A binder for this toxin from Cytophagales faces a mixed chemical problem. The site is largely helical, with hydrophobic side chains lying among acidic ones. Hydrophobic groups favor being covered, whereas carboxylates are costly to remove from water unless they find a polar partner. All structures and outcomes here are computed predictions, and none has been confirmed by experiment.

Target sequence: MVLYQLSPAAEEDLIAIWLYLAENASEQVADNIIDELSDACQHLAQNPLTGRNRNELRKDLRSFPVSSYLIFYDIIALNHIVVRRVLHQRRDVNTILEG

Starting minibinder, 67 residues: MTRRERQLRMLERAVRAYGAFSDEALEQLESFSDERLLYAARFMAENPGAFTSAEDFERFLDEVAAR

Co-folded model of the target and the binder:
């Protein structure tokens, strides 16, 4: 069984991404990006070591790029991850994740 | 899928993630006008970390309903 969960903060990140894209591009673009992020989360749950190790940000944290976004996640168990944040690549992730 | 349907689905996911899942909370969300759904979604997007518990999130929904 493959399982991924989003933290409350990650769910709020997705809400913000959808609103931004719906207002600045289109609702179809927004829906497509959210679907791409969800598909990537499913894939990462199946293949958790695919993402880049980000120990410099937080012990055992991993990241994976999708479009202009980074999925930050922890591996809980075989085929089980928790997505901690989904952030735009241009943001200062060091500041956001540390504080 | 309509804007309302997408926003409602996303807010319901947030309800579950905070552990605020209840028949009352979900019924309240489903009763929101499009304006209330947008207000709630925008508030969450603009105020990361505003809620620290299921109770905080439920209180927020009550405040949105009262607008």

The binder faces the site with helices 1 and 3. The target presents hydrophobic Leu14, Ile15, Trp18, Leu19 and Ile34, along with acidic Glu11, Glu12, Glu23, Glu27, Asp31 and Asp35. Every mutation is made in the binder, and each design is compared with the template, meaning the best design so far.

## Design 1

What does Gln7→Asp in helix 1 do?

Prediction: The modelled interface deteriorates sharply. Gln7 only grazes the target's Trp18 and Leu19, and with Asp there the binder cannot be placed reliably. A negative charge is probably unwelcome beside hydrophobic groups on an already acidic surface.

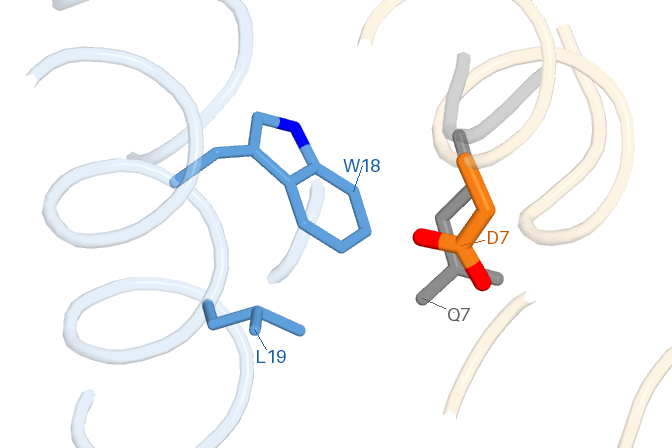
Gln7→Asp is overlaid on the template's pose near target Trp18 and Leu19, with the old side chain gray, the new one orange and target residues blue. Here and below, any dashes link polar atoms that lie close in one sampled model; a bond that most other predictions lack is treated as absent in the text.

## Design 2

How does the binder fare with Met10→Trp in helix 1 and Ala41→Leu in helix 3?

Prediction: It ranks far worse. Met10 rests against the target's Leu14, Ile15 and Trp18, while Ala41 brushes its Ile15 and Leu19. The variant has no dependable pose. A rigid indole may not fit where flexible methionine does, although this pair alone cannot separate the two mutations.

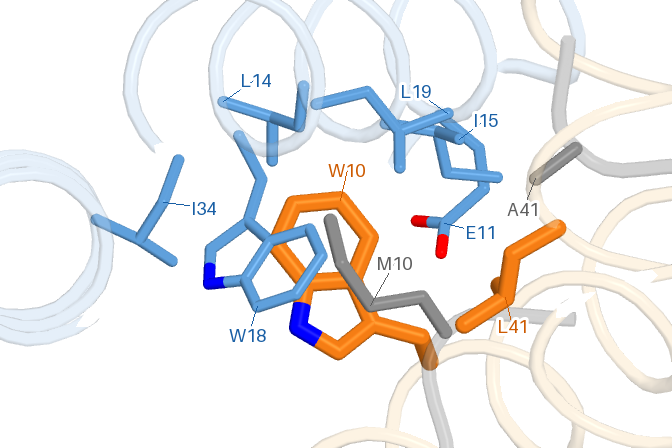
Met10→Trp and Ala41→Leu appear with target Leu14, Ile15, Trp18 and Leu19.

## Design 3

What follows from Arg6→Asn in helix 1?

Prediction: The mutation is predicted to be severely damaging. Arg6 lies against the target's Trp18 and forms salt bridges with its Asp31 and Asp35. With Asn, the binding arrangement becomes uncertain. The short, neutral amide probably replaces neither the reach nor the charge of arginine.

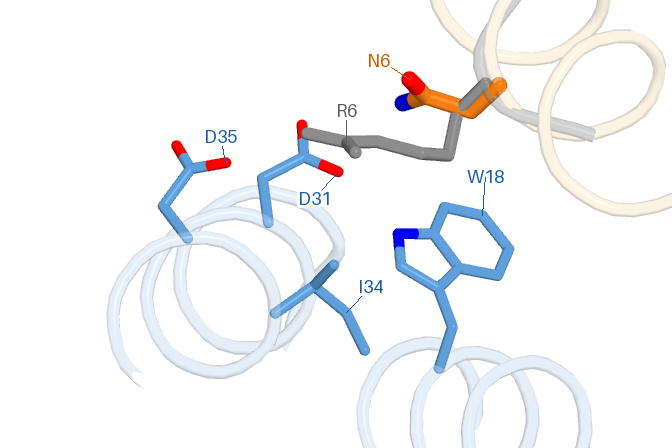
Arg6→Asn is superimposed on the template's pose beside target Trp18, Asp31 and Asp35.

## Design 4

What happens with Arg13→Tyr in helix 1 and Phe51→Asn in a loop?

Prediction: The design ranks much worse. In the template, Arg13 pairs with the target's Glu11, and Phe51 just reaches its Glu12. No trustworthy pose emerges for the variant. Tyrosine's bulk may be awkward here, or losing phenylalanine may unsettle the binder itself; the effects cannot be separated.

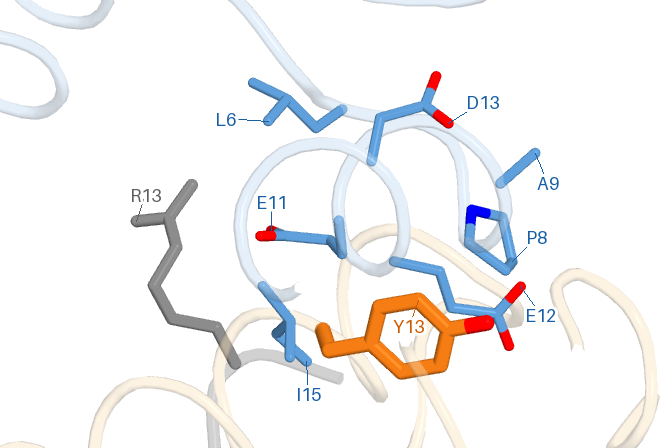
Arg13→Tyr is overlaid on the template's pose near target Pro8, Glu11 and Glu12.

## Design 5

What is the effect of Arg9→Gln in helix 1 and Arg67→Gln at the C-terminus?

Prediction: The modelled interface improves, and this becomes the template. Neither position holds a lasting contact with the target before or after mutation. Elsewhere, binder Met10 now also reaches target Ile34. That suggests a small adjustment in fit, but the contacts do not reveal how either mutation might cause it.

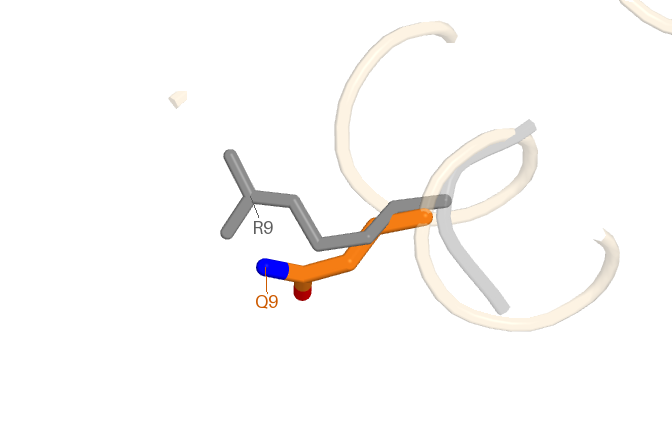
Arg9→Gln is shown, with no target residue near enough to draw.

## Design 6

How does Thr52→Asp in a loop compare?

Prediction: It ranks about the same, so the template stays. Neither Thr nor Asp engages the target consistently, which probably lets the added charge remain in water.

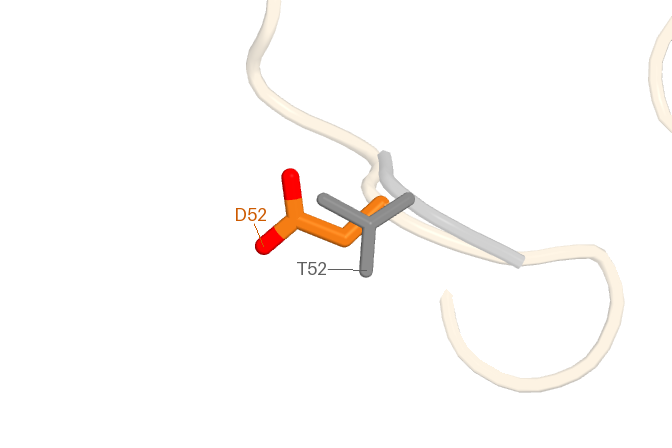
Thr52→Asp is shown without target residues, as none lies close by.

## Design 7

What do Arg13→Glu and Ala17→Phe, both in helix 1, do together?

Prediction: They are predicted to be highly damaging. Arg13 forms a salt bridge with target Glu11, and Ala17 sits against target Pro8; the variant's placement is unreliable. Glutamate could repel Glu11, and phenylalanine could crowd the space next to Pro8. Either might be enough.

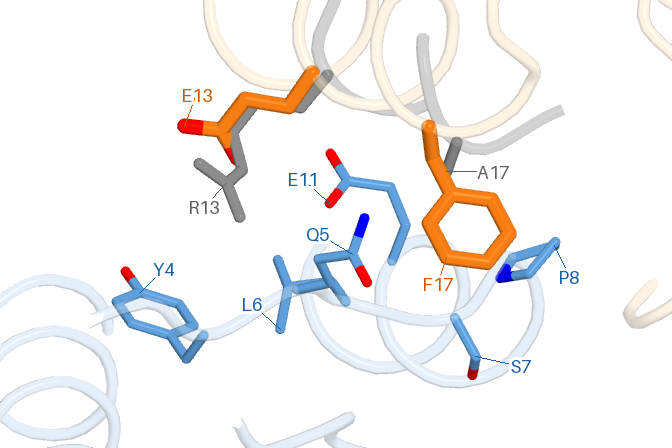
Arg13→Glu and Ala17→Phe appear near target Leu6, Ser7, Pro8 and Glu11.

## Design 8

What comes of Met44→Glu in helix 3?

Prediction: The modelled interface deteriorates greatly. Met44 covers the target's Glu12 and Ile15, whereas the Glu variant finds no convincing pose. The likely cost is twofold: Ile15 loses a hydrophobic partner, and Glu12 gains a neighbor of like charge.

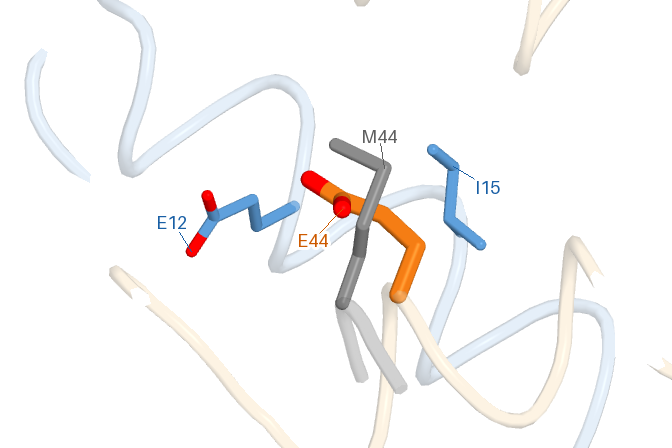
Met44→Glu is drawn with target Glu12 and Ile15.

## Design 9

How do Ala17→Ser in helix 1 and Met44→Asn in helix 3 fare?

Prediction: The pair ranks far worse. Both mutations make nonpolar contact points polar, one facing target Pro8 and the other target Glu12 and Ile15, and the pose is no longer well defined. Together with Design 8, this suggests that position 44 needs hydrophobic character, though Ser17 may share the blame.

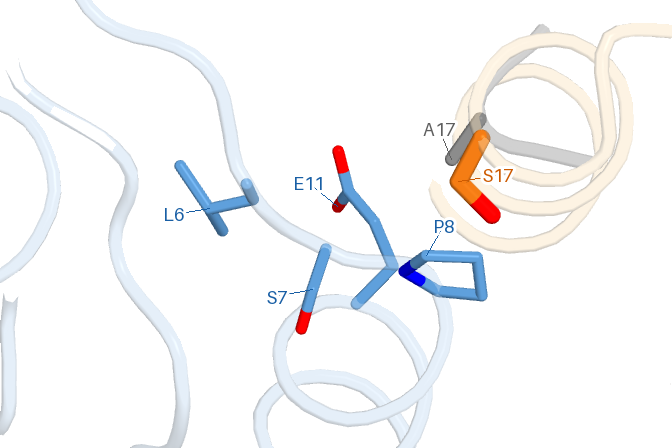
Ala17→Ser is laid over the template's pose beside target Ser7, Pro8 and Glu11.

## Design 10

What does Met44→Ile in helix 3 do?

Prediction: The mutation is predicted to be advantageous and joins the template. Ile44 meets the same target residues as methionine, Glu12 and Ile15, so no new partner explains the gain. Its branched, less flexible side chain may fit more snugly while preserving the hydrophobic character that Glu and Asn lack.

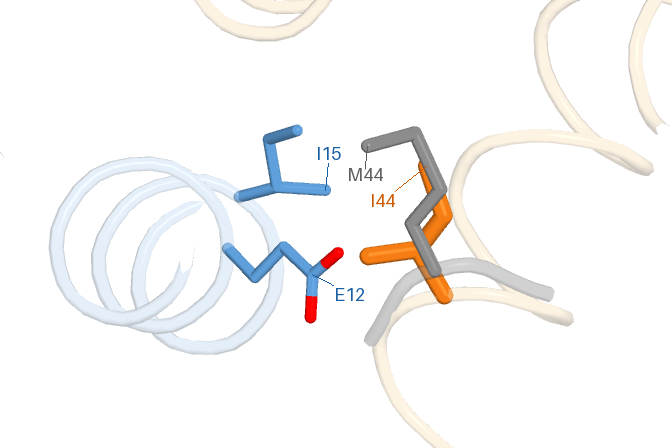
Met44→Ile appears beside target Glu12 and Ile15.

## Design 11

What results from Gln7→Met and Met10→Leu in helix 1?

Prediction: The design ranks better, and both mutations are carried forward. In the template, Gln7 now lies against target Trp18, and Met7 keeps that contact with a less polar side chain. Leu10 retains the target's Ile15 and Trp18 but gives up methionine's contacts with Leu14 and Ile34. A better hydrophobic fit around Trp18 may outweigh that loss, although neither mutation can be credited alone.

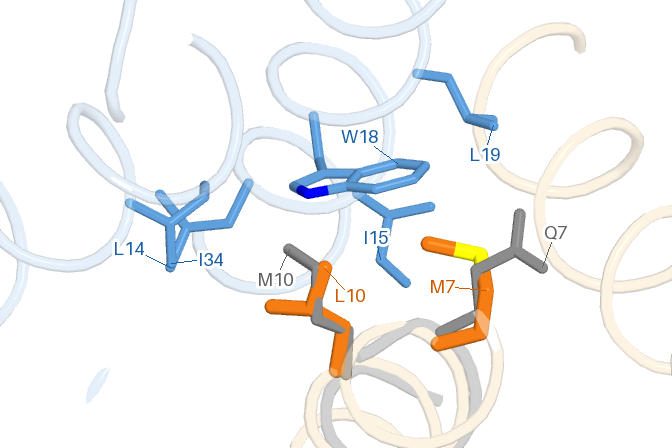
Gln7→Met and Met10→Leu are shown with target Leu14, Ile15, Trp18 and Ile34.

## Design 12

What happens with Arg13→Gly in helix 1 and Asp56→Pro in helix 4?

Prediction: The pair is predicted to be tolerated, without gain, and is not kept. Gly13 loses the salt bridge and scarcely reaches target Glu11, while position 56 has no regular target contact either way. New hydrogen bonds link binder Arg6 to the backbone of target Asp31, and the backbone of binder Gly49 to target Glu12. These may compensate. The salt bridge seems dispensable in this template, so its loss alone may not explain Designs 4 and 7.

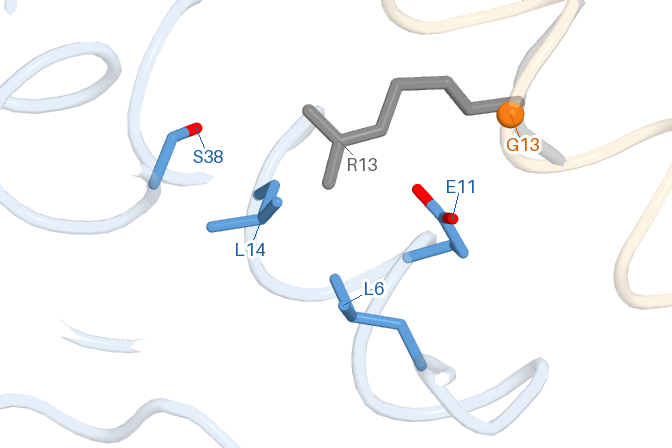
Arg13→Gly is drawn near target Leu6, Glu11 and Leu14.

## Design 13

What does Ala41→Leu in helix 3 do by itself?

Prediction: The modelled interface is essentially unchanged, and the template stands. Leu41 makes fuller contact than alanine with the target's Ile15 and Leu19, but binder Leu10 loses its contact with Ile15. One gain may simply offset the other loss. This result also points to Trp10 as the likelier problem in Design 2, though the template has since changed.

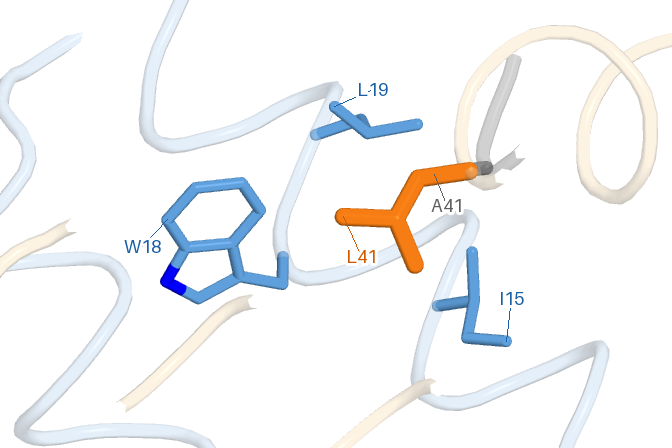
Ala41→Leu appears with target Ile15, Trp18 and Leu19.

## Design 14

How does the loop mutation Thr52→Asp fare in the present template?

Prediction: It ranks about level and is not adopted. As in Design 6, neither side chain has a persistent target partner, so this position seems to matter little to the interface.

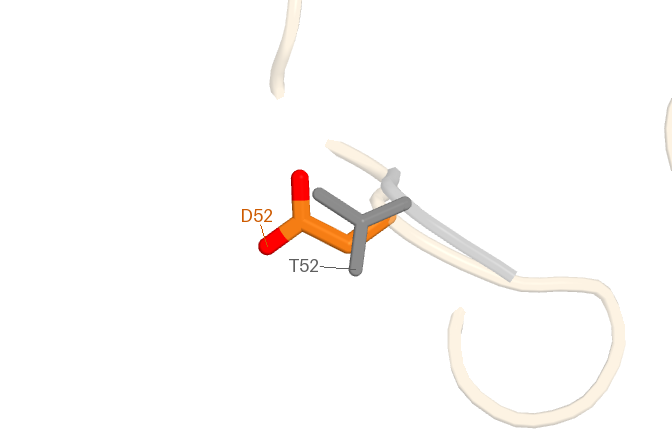
Thr52→Asp is shown, with the target too distant to draw.

## Design 15

What do Arg13→Gly in helix 1 and Ala41→Leu in helix 3 do in combination?

Prediction: They are predicted to be tolerated, and the template remains as it is. Gly13 gives up the salt bridge to target Glu11, Leu41 settles against target Ile15, and the backbone of binder Gly49 again hydrogen-bonds to target Glu12. These exchanges appear to balance.

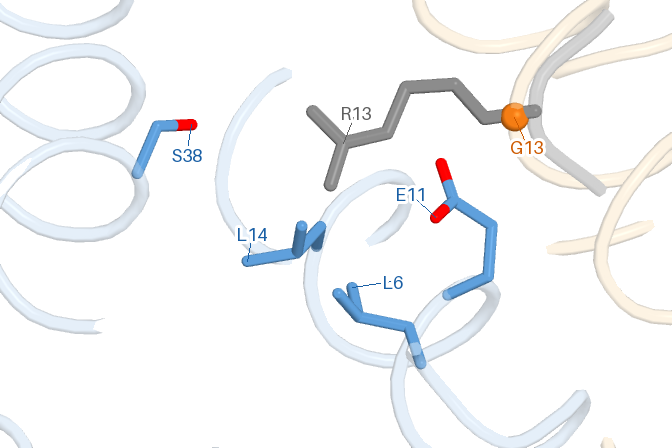
Arg13→Gly is shown near target Leu6, Glu11 and Ser38.

## Design 16

What is the outcome of Arg6→Lys and Leu10→Tyr in helix 1?

Prediction: The modelled interface deteriorates markedly. Lys6 keeps the contact with target Trp18 and the salt bridge to Asp31, but loses arginine's contact with Ile34 and its bridge to Asp35. Tyr10 meets target Ile15 and Trp18, just as leucine does. Lysine's compact amino group may span the aspartates less well than arginine's broad guanidinium, and an aromatic ring may fit poorly at position 10. Their separate effects are unknown.

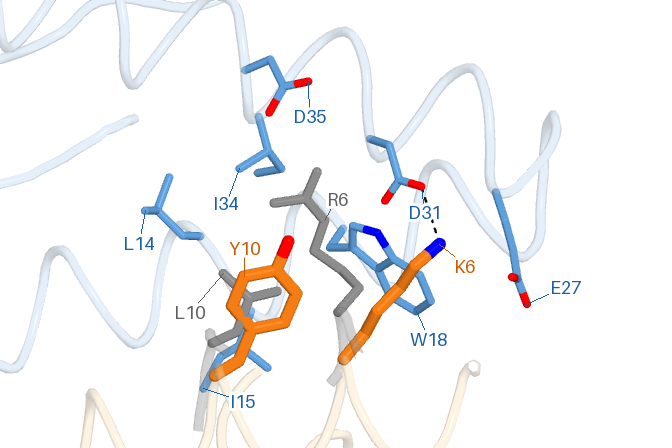
Arg6→Lys and Leu10→Tyr are drawn with target Ile15, Trp18, Asp31, Ile34 and Asp35.

## The resulting binder

Design 11 is the best overall. It carries Gln7→Met, Arg9→Gln, Met10→Leu, Met44→Ile and Arg67→Gln, ranks far better than the start, and has a confidently predicted interface.

Final sequence: MTRRERMLQLLERAVRAYGAFSDEALEQLESFSDERLLYAARFIAENPGAFTSAEDFERFLDEVAAQ

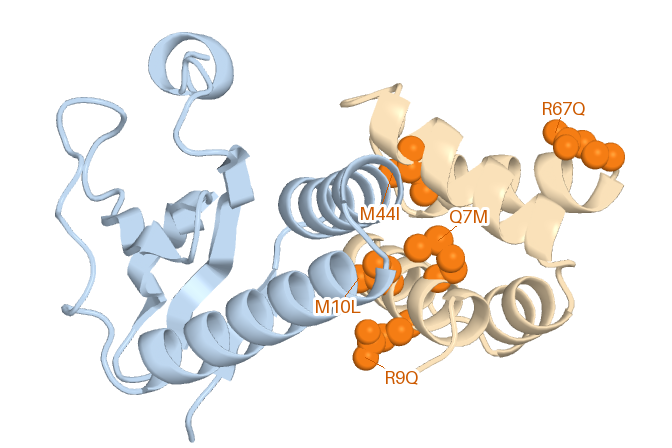
The final complex shows the target in pale blue and the binder in pale orange, with side chains that differ from the start as orange spheres.

## What this target wants

The predictions favor moderately sized hydrophobic side chains over the target's Ile15 and Trp18, supplied by binder Met7, Leu10 and Ile44. They also favor arginine at binder position 6, where it lies against Trp18 and Ile34 and bridges Asp31 and Asp35.

Around this center, binder Arg3 and Arg42 pair with target Glu27 and Glu23, binder Tyr18 hydrogen-bonds to target Glu12, and binder Ala17 and Ala45 rest against target Pro8 and Ala16. These contacts persist, but none is tested by a single mutation. There is more latitude at binder position 13, which accepts Gly as well as Arg, at 41, which accepts Leu, and at 52, which accepts Asp.

The clearest changes to avoid in the binder are Asp at position 7, Glu at 44 and Asn at 6. Aromatic residues at 10, Lys at 6, Tyr or Glu at 13, Phe or Ser at 17, and Asn at 44 or 51 also warrant caution, although their poor predictions all come from paired mutations.